# Design review: a minibinder for a Propioniciclava acetyltransferase

The starting design is a 93-residue helical minibinder against ribosomal-protein-alanine N-acetyltransferase from Propioniciclava.

Target sequence: MSPRLARLADAPHIAALEESFPTGRWSLDAWTQEMTSHRAQVLVEGDGESVPLGVAAFSVAGETCDLNRVIVAPAARRGGVALRLLLGGLAWAEEQGATQMMLEVEDGNEPALALYQQIGFVTLARRANYYGPGRDALVMALPLGEQA

Starting design: SLSDKELKEKVAIVMNRLSNLRDSLPLAKTLVKVQAETMQFQSSNEDAERFLEFLLEAVKEQMPGMPELAELTEEYLKKARERVKKAREESGQ

All structures and effects on binding here are computed predictions, not measurements.

Binder residues R17 (helix 1), L21 (the following loop) and L27, T30 and L31 (helix 2) lie along the target helix bearing L83, R84, L87 and A91. Further along helix 2, K33 pairs with target E94, Q35, T38 and Q42 hydrogen-bond to the backbone of target I119 and G120, and E37, Q40 and F41 meet the target's C-terminal stretch. On helix 4, K79 pairs with target E146.

Each variant is compared with its parent, the best design so far.

## 1. F41R

With F41R in place, predicted binding is far weaker than for the parent. The phenylalanine rests against target P143, and with arginine there is no reliable pose to inspect. This design may depend on that nonpolar contact to stay seated. The substitution is dropped.

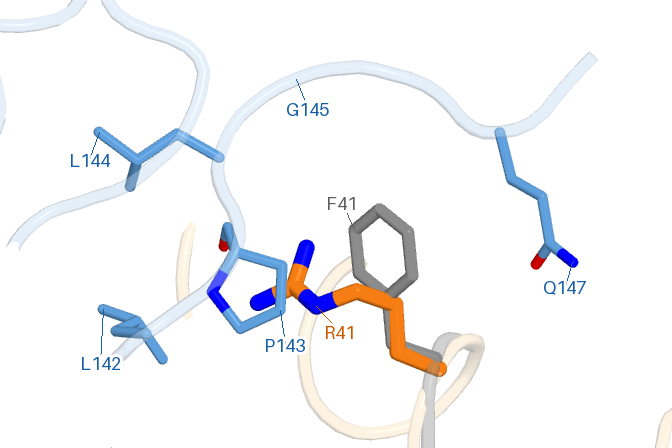
F41R laid onto the parent's pose near target L142, P143 and G145, with the old side chain gray, the new one orange and target residues blue. Each close-up shows one of several predicted models, with close polar atoms joined by dashes; only those that persist from model to model count as bonds in the text.

## 2. R17L+N20Y

R17L+N20Y is flagged for a large predicted affinity gain. R17 packs on target L83 and hydrogen-bonds to Q118, whereas leucine packs on both. N20 has no steady contact, but tyrosine covers target G79, G80 and L83 and adds a backbone hydrogen bond with R84. Glycines leave room for a flat ring to lie close.

Binder L21 also gains target L83 and Q35 bonds to the backbone of target Q118, while T30 loses target A91. A broader hydrophobic patch plausibly explains the gain, though neither substitution can take sole credit. Both carry forward in the new parent.

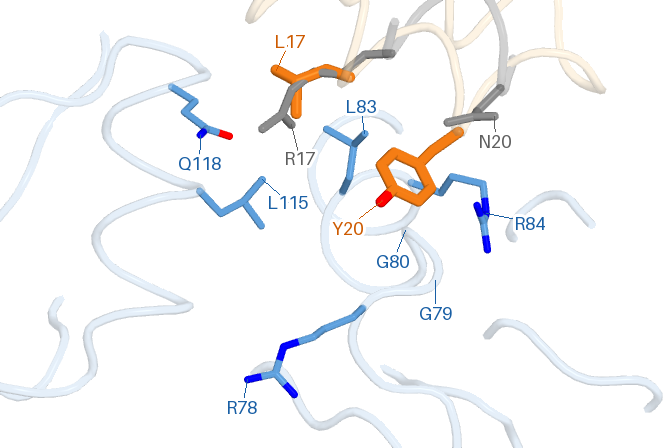
R17L+N20Y beside target G79, G80, L83, R84 and Q118.

## 3. Y20V+S24T

As for Y20V+S24T, the binder is predicted to bind far worse. Valine keeps target G80 and L83 but loses G79 and the bond with R84. In the binder's loop, serine 24 grazes target S2, and threonine only brushes M1, S2 and R84. Losing the ring is a likely cost, but the threonine may contribute. Neither is kept.

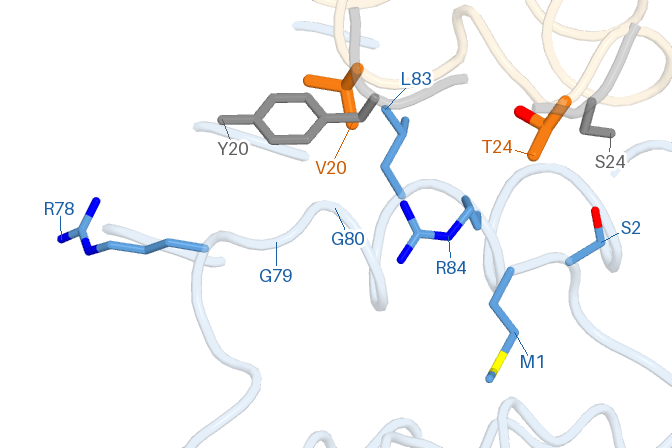
Y20V+S24T with target M1, S2, G79, G80, L83 and R84.

## 4. Y20S

With Y20S, modelled binding is weaker than the parent's. Serine gives up the tyrosine's packing and backbone bond, only skimming target L83 and R84. Binder Q35 loses its bond to target Q118, and E37 comes near the like-charged target E146. This single substitution shows that tyrosine contributes, probably through the surface it covers, and it stays.

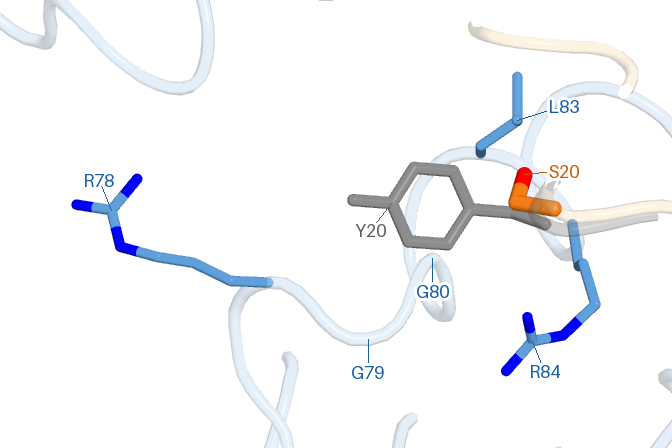
Y20S beside target G79, G80, L83 and R84.

## 5. L31P

L31P raises a flag for a large predicted affinity loss. The leucine packs on target L87, while the proline variant yields no dependable pose. Proline shortens the side chain and cannot donate a helical hydrogen bond, so it may disturb both the contact and helix 2. It is discarded.

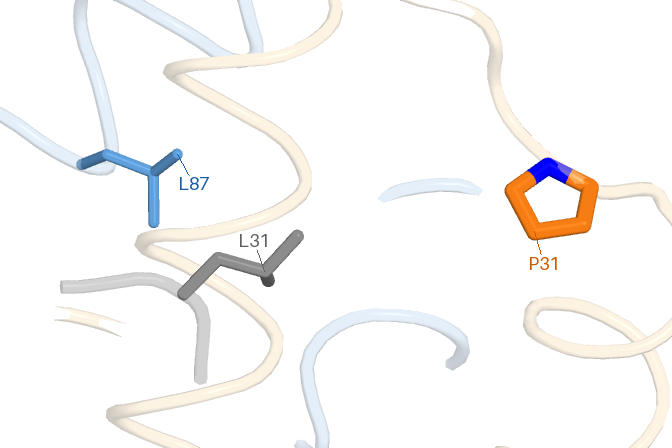
L31P placed on the parent's pose next to target L87.

## 6. L21V+S24G

For L21V+S24G, computed binding ends up far worse. L21 spans target L83, R84 and L87, but valine hardly reaches even L87. Glycine loses the faint contact of S24 with target S2, and binder T38 newly packs on target G120. Shorter reach probably hurts, and glycine may also loosen the loop. The parent stands.

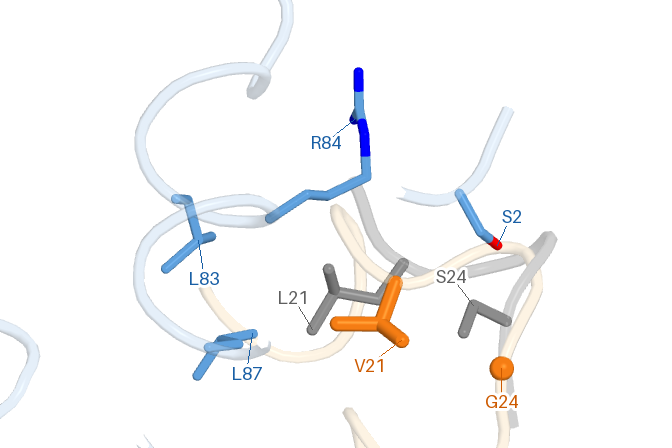
L21V+S24G near target S2, L83, R84 and L87.

## 7. L21F

With L21F in place, binding is expected to be far weaker than for the parent. Phenylalanine meets the same target residues, L83, R84 and L87, but binder Y20 loses its backbone bond with R84. The bulkier ring may displace its neighbour, suggesting that this site selects for shape as well as hydrophobicity. Leucine stays.

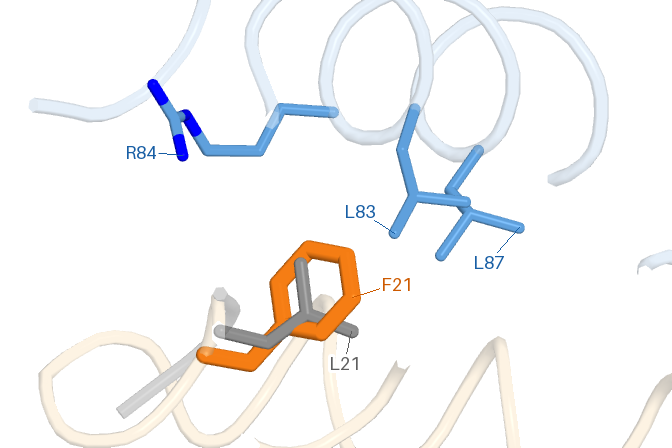
L21F against target L83, R84 and L87.

## 8. L31V

The flag on L31V is a large predicted loss of affinity. Both side chains pack on target L87, so the contacts do not explain it. Valine, like proline, is shorter than leucine and less suited to a helix, and either property could matter. It is not kept.

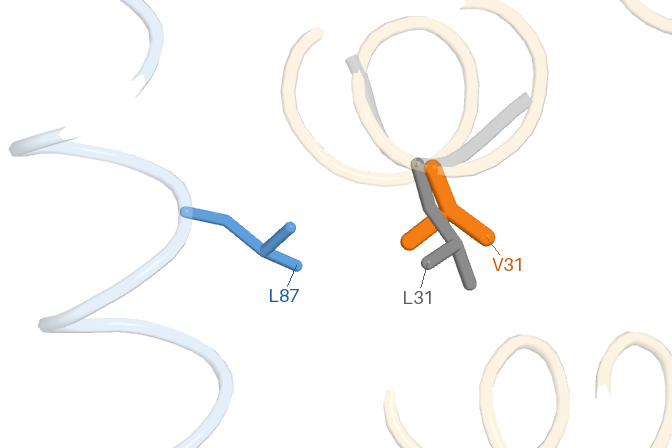
L31V next to target L87.

## 9. I13R

As for I13R, the binder is predicted to bind about as well as before. I13, on helix 1, packs on target Q118. Arginine only grazes it, and binder L17 loses it too. Packing on this polar residue seems to add little. The parent is unchanged.

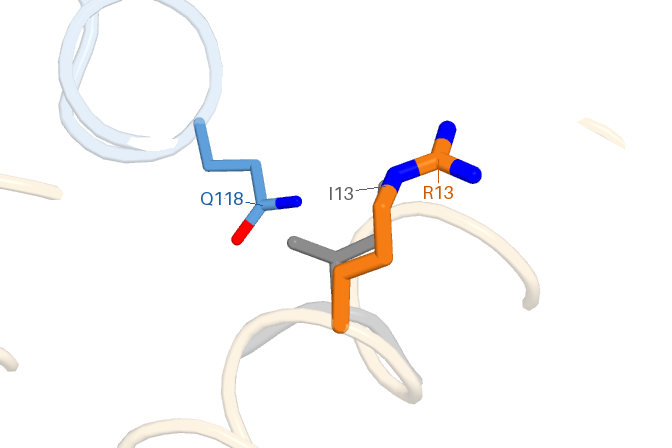
I13R beside target Q118.

## 10. L17V+L31Y

With L17V+L31Y, predicted binding falls far below the parent's. The binder's leucines pack on target L83 and Q118 (L17) and on L87 (L31), and the variant has no trustworthy pose. Valine may fall short or tyrosine may crowd the interface, but their effects cannot be separated. Both are dropped.

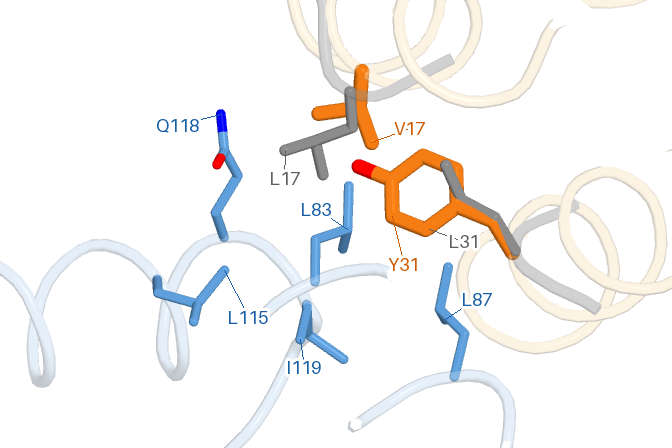
L17V+L31Y with target L83, L87 and Q118.

## 11. L17K+K33D

L17K+K33D is flagged for a steep drop in predicted affinity. No reliable pose emerges. Lysine replaces the leucine that packs on target L83 and Q118, and aspartate replaces the lysine that packs on and salt-bridges to target E94. Charge beside a hydrophobic patch and repulsion between acids are both plausible costs. Neither substitution carries forward.

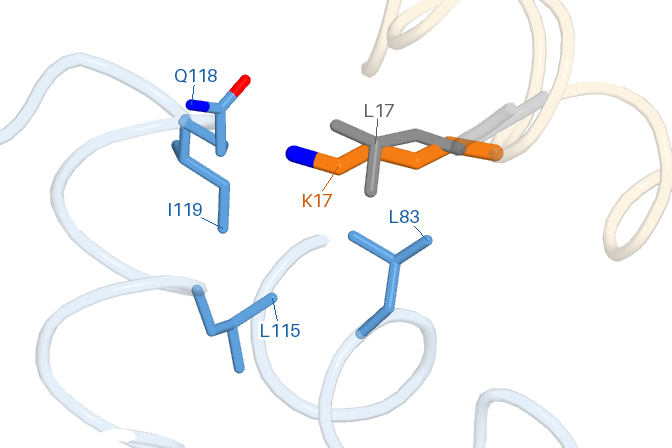
L17K near target L83, L115, Q118 and I119.

## 12. Y20D+L27K

For Y20D+L27K, modelled binding ends up far worse. Aspartate keeps target G80 and the backbone bond with R84 but loses G79 and L83. At position 27, lysine keeps target P3 and L87 and trades R84 for G88. Binder Q35 also loses its bond to target Q118. Both substitutions put charge where hydrophobic side chains pack, and either could be responsible. The parent stands.

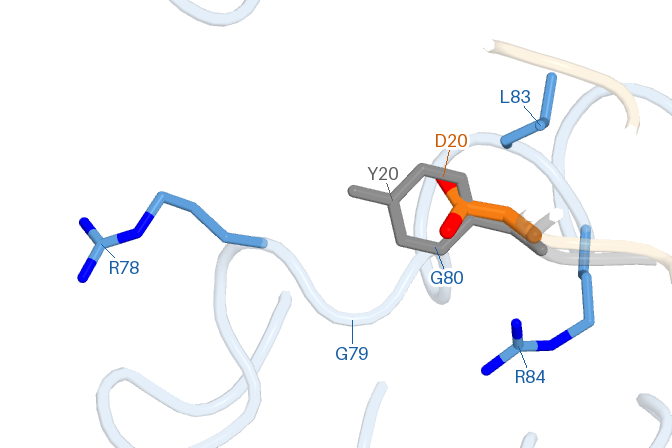
Y20D beside target G79, G80, L83 and R84.

## 13. T30L

With T30L in place, computed binding is weaker than for the parent. Threonine packs on target L87, and leucine extends to L90 and A91 as well, while binder K33 stops packing on target E94. The added contacts bring no benefit, perhaps because the larger side chain shifts helix 2. Threonine stays.

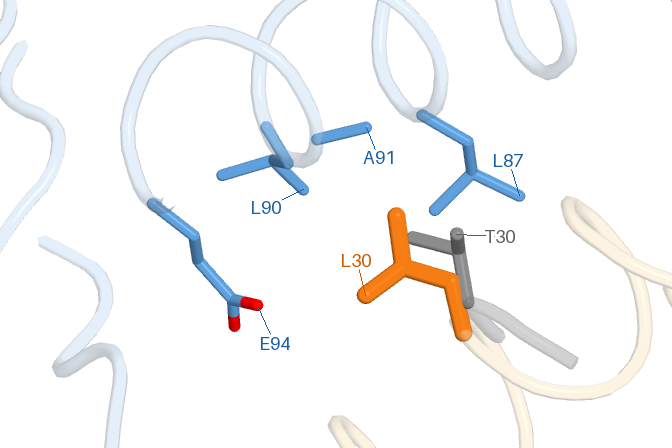
T30L against target L87, L90, A91 and E94.

## 14. I13T+E61K

The flag on I13T+E61K is little or no change in predicted affinity. Threonine packs on target Q118 as isoleucine does, and position 61, on helix 3, has no steady target contact with either charge. Both positions appear tolerant, but neither substitution is adopted.

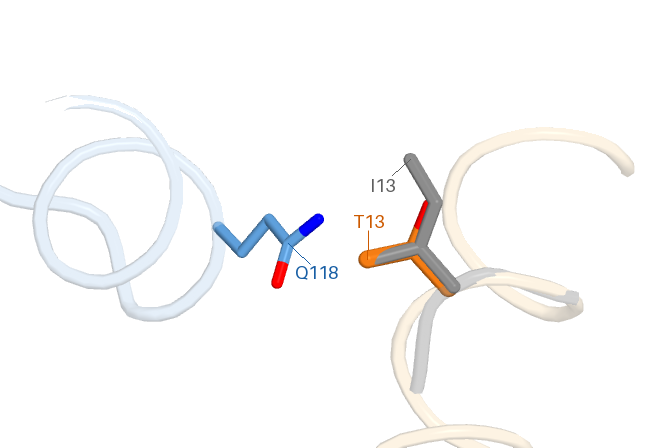
I13T beside target Q118.

## 15. D23K+Q40R

As for D23K+Q40R, expected binding is about what it was. Lysine gives up the light contact of D23 with target M1 and S2. Arginine, like Q40, only brushes target E146 and forms no salt bridge. Binder R22 approaches the like-charged target R84, Y20 loses target L83 and L21 loses target R84. The contacts do not explain why these shifts leave the outcome level. The parent is retained.

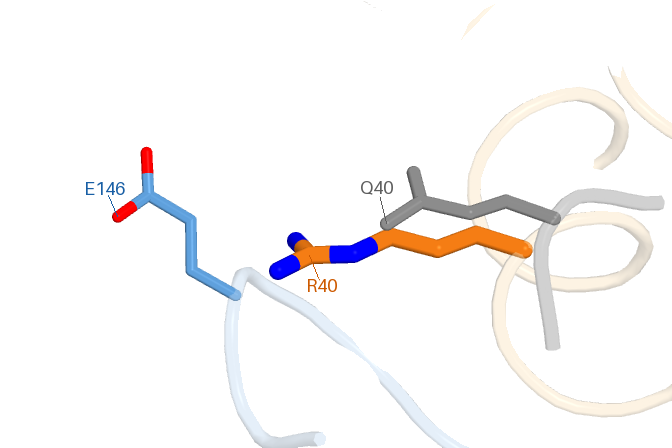
Q40R near target E146.

## 16. F41R

With F41R on this parent, predicted binding is stronger. Phenylalanine packs on target P143 and A148. Arginine keeps P143 and hydrogen-bonds to the backbone of P143, L144 and G145, while binder E37 gains packing on target E146. Arginine's long chain and multiple donors suit a loop with exposed carbonyls.

The same substitution fares far worse in variant 1, and the two parents differ only by R17L+N20Y. That pair may anchor the binder well enough for arginine to settle against the loop. F41R carries forward.

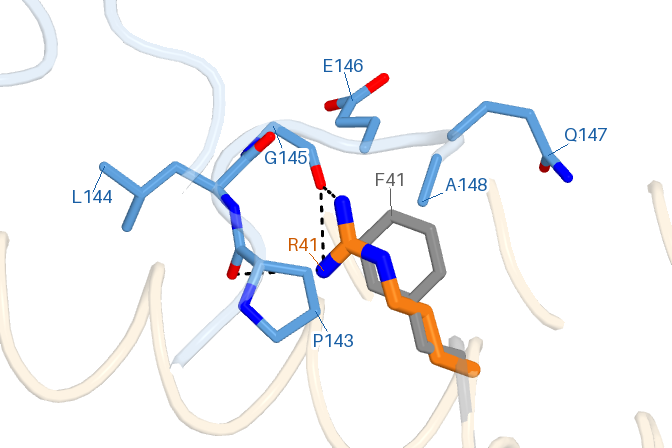
F41R along target P143, L144, G145, E146 and A148.

## 17. E37N

E37N is flagged as roughly neutral for predicted affinity. Asparagine removes the like-charge approach to target E94 and still packs on E146, but gives up the packing and backbone hydrogen bond at G145. Binder K33 also stops packing on target E94. Relieved repulsion and lost contacts may cancel. Glutamate stays.

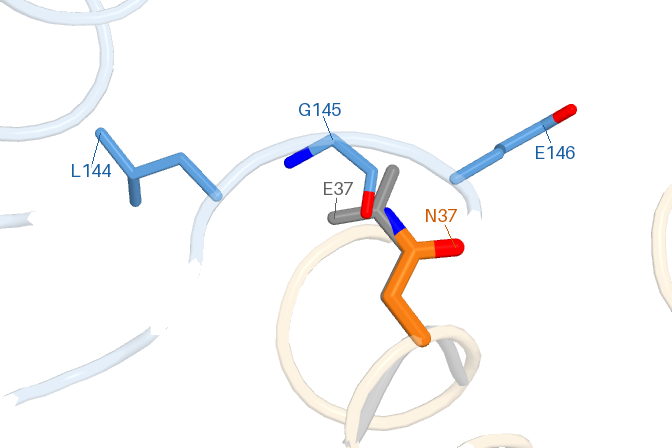
E37N beside target L144, G145 and E146.

## What this target wants

The best design is variant 16, carrying R17L+N20Y+F41R. It has a confidently modelled interface and is predicted to bind far better than the starting design.

Final design: SLSDKELKEKVAIVMNLLSYLRDSLPLAKTLVKVQAETMQRQSSNEDAERFLEFLLEAVKEQMPGMPELAELTEEYLKKARERVKKAREESGQ

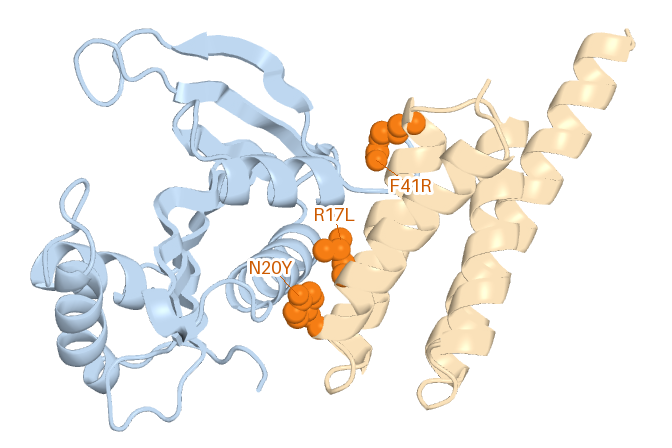
The final complex, with the target pale blue, the binder pale orange and the side chains that differ from the start as orange spheres.

The predictions favor a closely fitted hydrophobic patch over target L83 and L87, formed by binder leucines 17, 21, 27 and 31, with Y20 covering target G79 and G80. Single substitutions support the choices at 20, 21 and 31, while the evidence at 17 and 27 comes only from paired changes. Position 30 does better as threonine than as the larger leucine.

Beyond the patch, the predictions favor arginine at binder position 41 to bond with the backbone of target P143 to G145, but only with L17 and Y20 present. The model also retains binder Q35 against the backbone of target Q118 and I119, K33 with target E94 and K79 with target E146, though none is tested alone. Binder positions 13, 23, 37, 40 and 61 tolerate the substitutions tried.

The predictions argue against shrinking Y20, resizing the leucines at 21 and 31, putting proline at 31 or adding charge within the hydrophobic patch. Extra contacts alone do not make a better design, and a substitution that loses on one parent can merit another try once the interface has changed.